Side-chain replacements in an antibody against a Thermus DinB-like protein

The target is a DinB-like domain-containing protein from Thermus: MGRGAKAATPQIEKVMGLPDPIWQELFEEVDRLKAVYQRLKEAPPEARSALEEEVLHSLTHLWAHTRVMWEELELTEDA

The starting antibody Fv, with each chain numbered sequentially, is: VH: QVQLVQSGAEVKKPGSSVKVSCEASGVTFLSRGLSWVRQAPGQGLEWMGGINIVSGKANYAQKFQGRVTITADGLTSTVYMELSRLRSEDTAVYFCARRNLLISSSDNNLEIWGQGTMVTVSA VL: DIQMTQSPSSLSASVGDRVTITCRASQSVFLALNWYQQKPGKAPSLLIFSARLLLSGVPSRFSGSGSGTDFTLTISSLQPEDFATYYCQQDENGRWTFGQGTKVEIK

The predicted pose of the binder on its target:
């Protein structure tokens, strides 16, 4: 029995034409932002600058991530 | 371990055309967009155009409008760039580049570039 | 198309130096600004995405800052492997524009 030629690529679920891992990466970053926000609310003054930088980084990542998703969704609109 | 593999080097005469291919291999979380960038010897990077691989819609830098055609074959996951009416100043390395949709992927490649295709135009 | 102007075009530096390279866009690109490193004979390598997002595996001595029209790439302590040409690139409108490049050479 030869190897099945069609079993090379795992099937990946898609939602709105985007692979599920892209959605999960977004939600993971949302969770990180929520966690950093809670830490910032409770932080002593000397720890705030570092946490503020983490918030800015997370916001930048979310902007980039949602932009990639938007562009992919926009490009599928004509199909 | 996604790779973009390009066709081999070309030597062409002025006035002819060249067609370079770019094929993705590996597990794909790749954006539908693919860009072509060239670099003449000792010069900077120059964007030529891009394509939505699914719709087949292409856009071109104004400098190349009318001479470049970018097409995609969805069945083979291959994109082609054809440059016509070649001149000596078209001597360059031609790269394809494509984005990974997973920004924090463990593969560390947000943007994947082909190995480059040298096109030499001489009489 | 949006024009990208890098400064300087070249520089000489020693290992351990702090190096800064600037990039100016002819109109706002917000955060849609990337930085690439290129060594001779190789394809460009993306270092920084969206002005300030350092890719995994890129050494922390690299950093990016700015938004809108003015952007900076900084190498906090130059290493021997950092001698290369650096490009900024905008992708705000689905069209790419590269700066002319900055060659970083050993002094």
């Amino acid at each position: 029995m030869g190897r099945g030629a069609k079993a090379a690529t795992p099937q990946i679920e898609k939602v709105m034409g985007l692979p599920d891992p892209i959605w999960q990466e977004l939600f993971e970053e949302v969770d990180r932002l929520k966690a950093v926000y809670q830490r910032l609310k409770e932080a002593p003054p000397e720890a705030r600058s570092a946490l503020e930088e983490e918030v800015l980084h997370s916001l930048t990542h979310l902007w980039a991530h949602t932009r990639v998703m938007w562009e992919e969704l926009e490009l599928t609109e004509d199909a | 371990q996604v790779q973009l593999v390009q066709s081999g080097a070309e030597v062409k005469k002025p006035g002819s055309s060249v067609k370079v291919s770019c094929e993705a291999s590996g597990v794909t979380f790749l954006s539908r967009g693919l860009s072509w960038v060239r670099q003449a010897p000792g010069q900077g990077l120059e964007w030529m155009g891009g394509i939505n691989i699914v719709s087949g819609k292409a856009n071109y830098a104004q400098k190349f409008q009318g001479r470049v055609t970018i097409t995609a074959d969805g069945l083979t996951s291959t994109v082609y760039m054809e440059l016509s009416r070649l001149r000596s100043e078209d001597t360059a390395v031609y790269f394809c580049a494509r984005r990974n949709l997973l920004i924090s992927s463990s593969d560390n490649n947000l943007e994947i570039w082909g190995q480059g295709t040298m096109v030499t135009v001489s009489a | 198309d949006i024009q990208m102007t890098q400064s300087p075009s070249s520089l000489s530096a020693s290992v351990g130096d702090r190096v800064t390279i600037t990039c100016r866009a002819s109109q706002s690109v917000f955060l849609a600004l990337n930085w690439y490193q290129q060594k001779p004979g190789k394809a460009p390598s993306l270092l920084i995405f969206s002005a300030r997002l350092l890719l995994s595996g890129v050494p922390s001595r690299f950093s990016g800052s700015g938004s809108g029209t003015d952007f900076t790439l900084t190498i906090s302590s130059l290493q021997p492997e950092d001698f290369a040409t650096y490009y900024c690139q905008q992708d705000e409108n689905g069209r790419w524009t590269f700066g002319q490049g900055t060659k970083v050479e050993i002094k």

Every structure and every verdict on binding here comes from computer prediction, and none from measurement.

What happens when the starting design, our first baseline, takes heavy F29→I in CDR-H1 and heavy N52→R in CDR-H2? Result: predicted binding is reduced. Heavy F29 rests against target I12, P19 and P21, whereas isoleucine finds no lasting partner. The arginine lies against target L75, which the asparagine only grazed, but the antibody shifts and heavy R32 loses part of its hold on target E72.

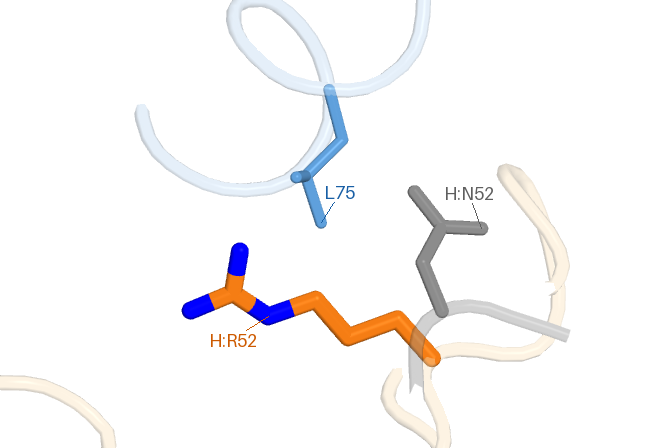
Heavy N52→R beside target L75, with the old side chain gray, the new one orange and the target's residues blue. Dashes in these pictures mark polar contacts in a single prediction; the text counts only contacts that most of the models share.

How does light S50→D, in CDR-L2, fare? Result: the variant scores far below the baseline. The serine sits against target W63, and with aspartate no reliable pose emerges. A negative charge may be costly to bury beside that aromatic ring.

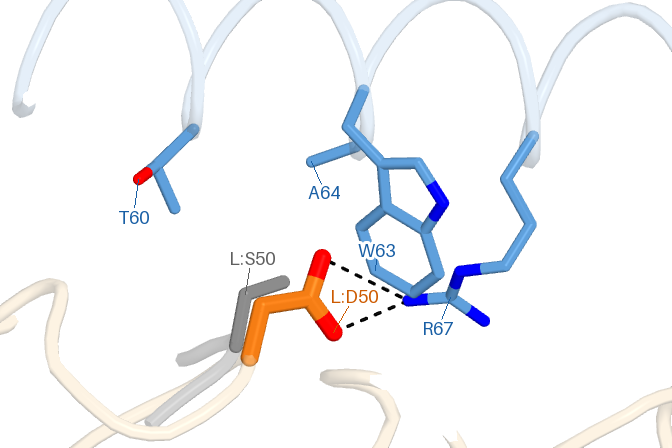
Light S50→D with target T60, W63, A64 and R67.

What about light S50→R together with heavy L102→R in CDR-H3? Result: the pair is predicted to be harmful. The complex cannot be placed with confidence. Both charges land where nonpolar surfaces met, heavy L102 against target P21 and I22 and light S50 against target W63, so either could be responsible.

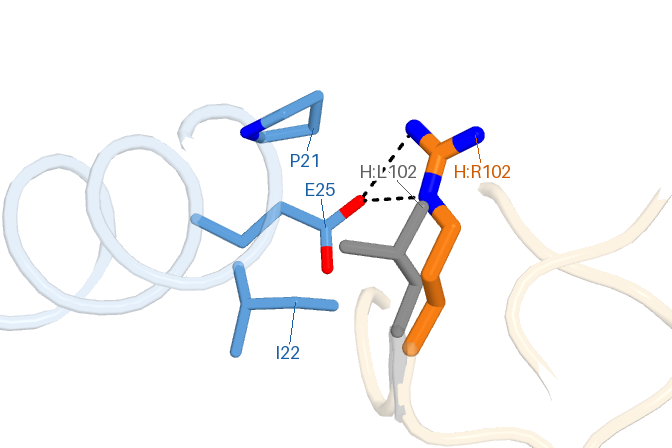
Heavy L102→R with target P21, I22 and E25.

What follows from heavy S31→Y in CDR-H1 and light L53→D in CDR-L2? Result: predicted binding is greatly reduced. Heavy S31 only brushes target E72, while light L53 covers target H57, T60 and H61. The variant has no dependable pose; trading that greasy cover for a charge is a plausible cause, though the bulky tyrosine may contribute.

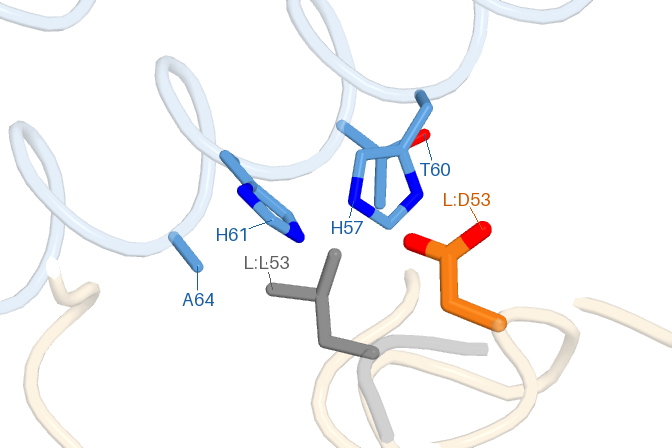
Light L53→D with target H57, T60, H61 and A64.

How does a hydrophobic replacement, light S50→L, compare? Result: it is expected to reduce affinity sharply. Leucine might seem a natural partner for target W63, yet the pose becomes uncertain. Its branched shape may fit poorly where serine sat.

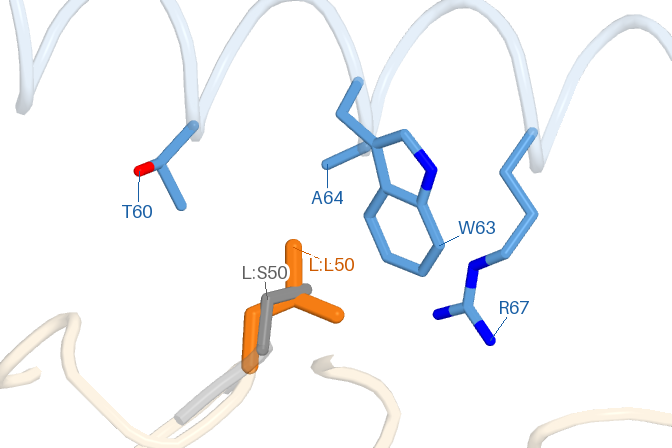
Light S50→L with target T60, W63, A64 and R67.

What do heavy R32→N in CDR-H1 and light E92→Y in CDR-L3 do? Result: together they score far below the baseline. Heavy R32 forms a salt bridge with target E72 and a hydrogen bond to the backbone of target G17; light E92 merely skims target R67. No convincing pose remains. Short, neutral asparagine cannot make the salt bridge, a likely but unisolated cause.

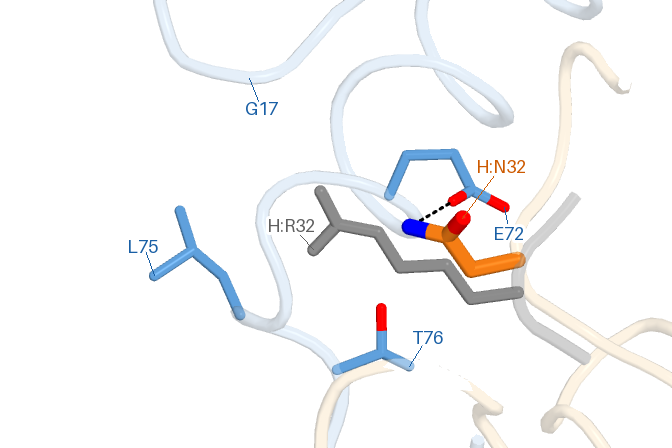
Heavy R32→N with target G17, E72, L75 and T76.

What about heavy I103→T and heavy S104→Q, neighbors in CDR-H3? Result: predicted binding is essentially unchanged, and the baseline stays. Both original residues hydrogen-bond to target E25, and the isoleucine also lies against target H61, A64 and H65. Their successors just graze target E25, so the contacts do not explain this tolerance.

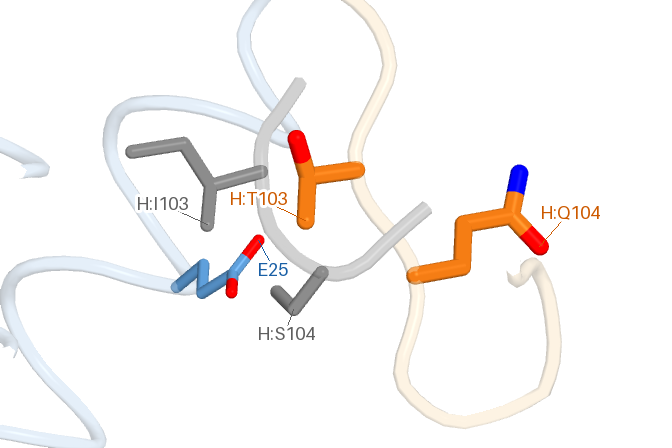
Heavy I103→T and S104→Q near target E25, with the old binder laid onto the new pose.

How do heavy L30→I and heavy R32→K, both in CDR-H1, fare? Result: they are expected to enhance affinity, and both enter the baseline. Lysine keeps the salt bridge and backbone hydrogen bond to target E72. It gives up target G17 but lies along target L75 and hydrogen-bonds to target T76, perhaps suiting this helix better. The isoleucine brushes target E72 where leucine had no stable contact. Neither replacement can be credited alone.

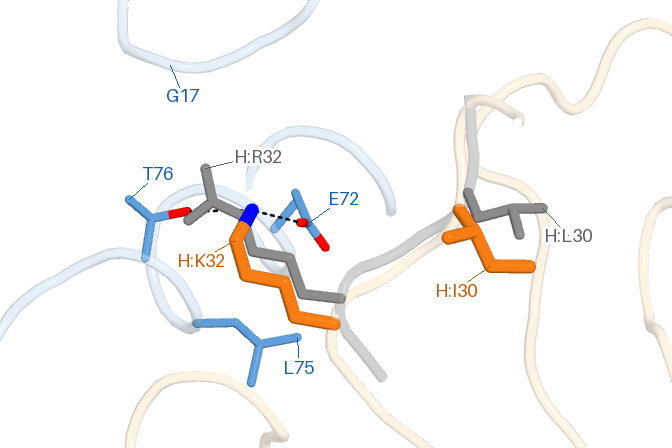
Heavy R32→K and L30→I with target G17, E72, L75 and T76.

What does heavy F29→L do? Result: this variant scores below the new baseline. Leucine keeps target P19 and reaches I22 but loses I12 and P21, while heavy L101 and L102 also shed contacts. As with isoleucine earlier, a smaller aliphatic group seems unable to span the patch that the ring covers.

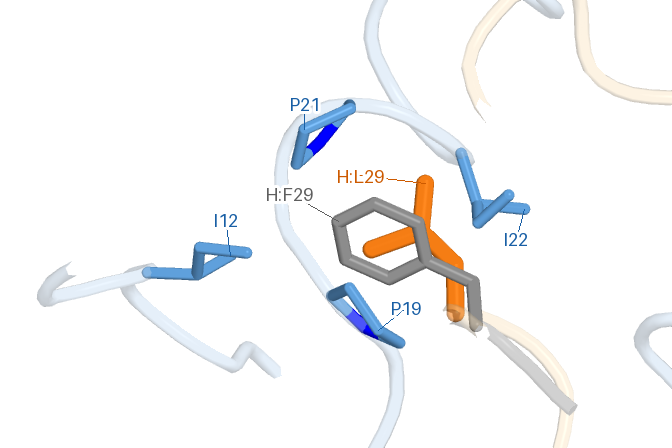
Heavy F29→L with target I12, P19, P21 and I22.

And heavy I30→S combined with heavy L102→Y? Result: predicted binding is reduced. Serine loses the faint touch on target E72. Heavy L102 nestles against target P21, I22 and E25, but tyrosine hardly reaches the last two, and heavy I103 and S104 lose their backbone hydrogen bonds to target E25. The larger ring may unseat the loop.

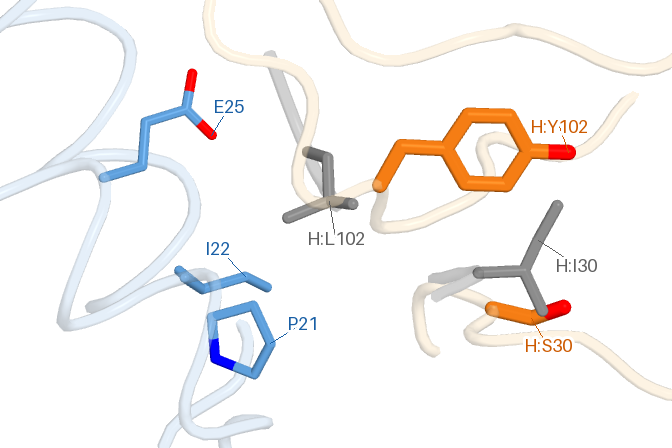
Heavy L102→Y and I30→S with target P21, I22 and E25.

What happens when heavy I103→T is paired with light S50→M? Result: the combination is predicted to be harmful. Threonine trades packing on target A64 and H65 for hydrogen bonds to target E25, H61 and H65, and methionine extends from target W63 to A64 and R67. However, light F30 leaves target W63, and heavy R99 comes near the like-charged target R67. These costs may outweigh the gains, which include a salt bridge from heavy K57 to target D78.

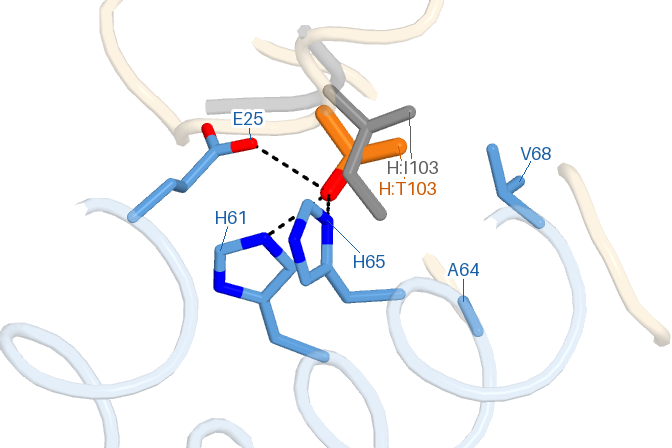
Heavy I103→T with target E25, H61, A64, H65 and V68.

How do two aromatics, light L31→F in CDR-L1 and light R52→Y in CDR-L2, compare? Result: they score below the baseline. Phenylalanine still meets target W63, but tyrosine scarcely touches target T60, where arginine lay along both L56 and T60. Light F30 and L53 also lose contacts, suggesting that the rings disturb their neighbors.

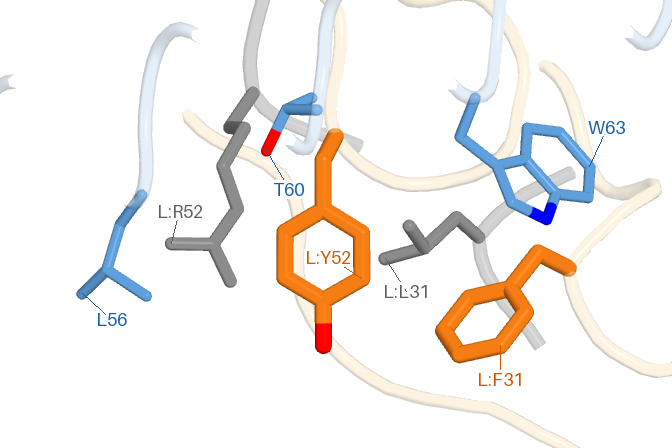
Light R52→Y and L31→F with target L56, T60 and W63.

What does heavy G33→S, in CDR-H1, bring? Result: predicted binding is improved, and the serine joins the baseline. Both residues only graze target L75, so the contacts offer no explanation. Serine is less flexible than glycine and might steady the loop.

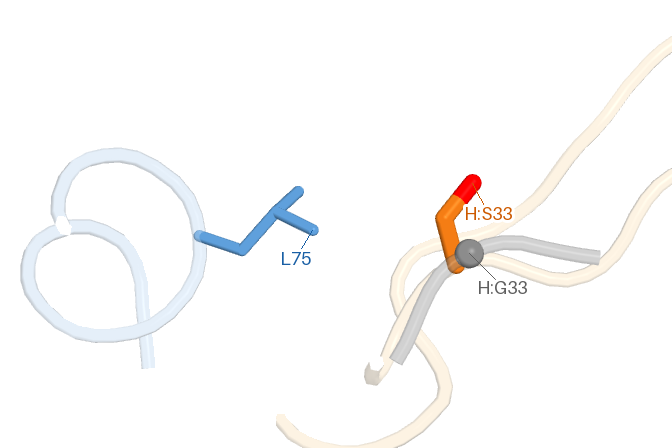
Heavy G33→S beside target L75.

What about heavy N52→M with light L53→H? Result: they are expected to reduce affinity greatly. In this baseline, heavy N52 lies against target L75 and hydrogen-bonds to its backbone, while light L53 rests on target T60 and H61. The variant yields no trustworthy pose. Methionine cannot donate that bond, and histidine is flatter and more polar than leucine.

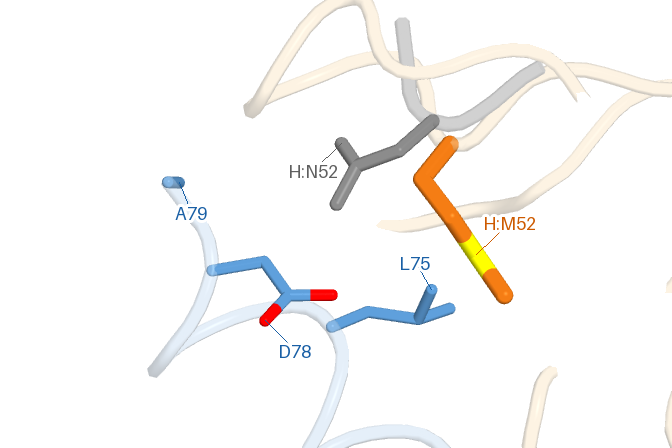
Heavy N52→M with target L75, D78 and A79, the variant laid onto the earlier design's pose.

How does heavy K32→R fare alongside heavy L101→G in CDR-H3? Result: the variant scores far below the baseline. Arginine bridges to target E72 and E74 but leaves L75 and T76. Glycine abandons the leucine's packing on target I22, V68 and E72, the antibody shifts, and heavy F29 loses target P19 and P21. Since the starting design accommodates arginine, the missing leucine is the likelier cause.

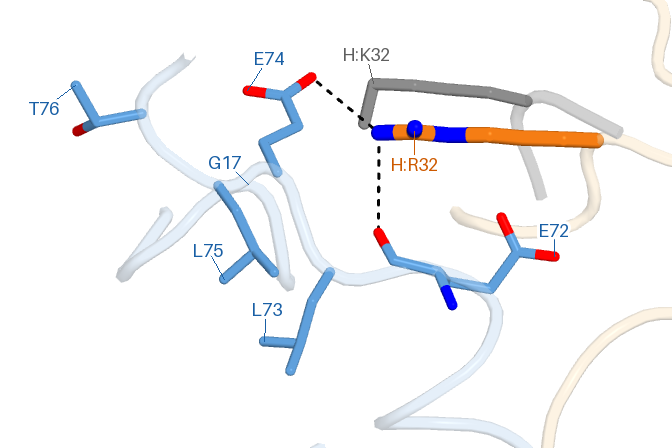
Heavy K32→R with target G17, E72, E74, L75 and T76.

What if heavy N52→M comes with light L53→F? Result: predicted binding is greatly reduced. Again the pose is unresolved. The shared methionine, lacking asparagine's hydrogen bond to target L75, could explain both outcomes, but so could a poor fit of rings against target T60 and H61.

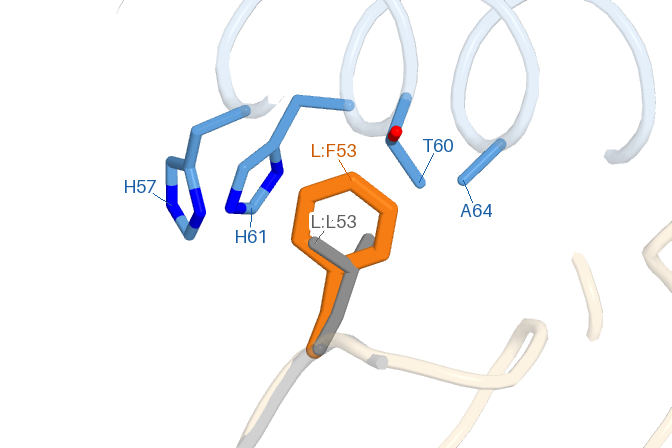
Light L53→F with target H57, T60, H61 and A64, the variant laid onto the earlier design's pose.

What does heavy L102→P do? Result: it is predicted to be very harmful. Proline meets target V68 instead of P21, I22 and E25. The antibody shifts, and heavy K32 loses its salt bridge to target E72 and its hydrogen bond to target T76. Proline's constrained backbone probably reshapes CDR-H3.

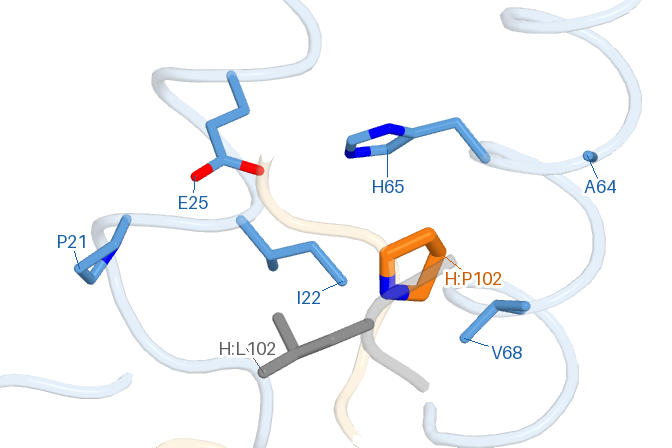
Heavy L102→P with target P21, I22, E25, A64, H65 and V68.

The best design overall carries heavy L30→I, R32→K and G33→S. It scores far above the start, with moderate confidence in its modelled interface: VH: QVQLVQSGAEVKKPGSSVKVSCEASGVTFISKSLSWVRQAPGQGLEWMGGINIVSGKANYAQKFQGRVTITADGLTSTVYMELSRLRSEDTAVYFCARRNLLISSSDNNLEIWGQGTMVTVSA VL: DIQMTQSPSSLSASVGDRVTITCRASQSVFLALNWYQQKPGKAPSLLIFSARLLLSGVPSRFSGSGSGTDFTLTISSLQPEDFATYYCQQDENGRWTFGQGTKVEIK

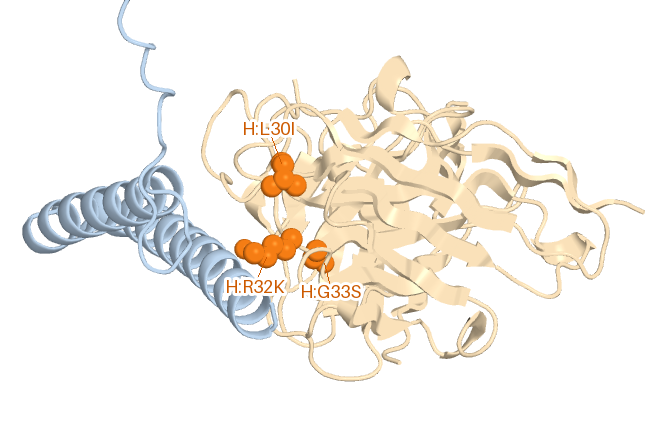
The whole final complex, with the target pale blue, the binder pale orange and the side chains that differ from the start as orange spheres.

What, then, does this target want? The predictions favor an aromatic ring at heavy 29 across target I12, P19 and P21, and leucines at heavy 101 and 102 around target I22. They favor a positive charge at heavy 32 facing target E72, best seen as lysine accompanied by heavy I30 and S33, and a hydrogen-bonding asparagine at heavy 52 beside target L75. Heavy 103 and 104 bond to target E25 but tolerate at least one polar pairing.

On the light chain, the predictions favor serine at 50, joining F30 and L31 around target W63, and leucine at 53 over target T60 and H61. Light D91 forms a salt bridge with target R67, though its importance is untested. They disfavor aspartate or leucine at light 50, leucine at heavy 29 and proline at heavy 102. Paired replacements also caution against charges on nonpolar contacts, added bulk at snug sites, and stripping the side chain from heavy 101.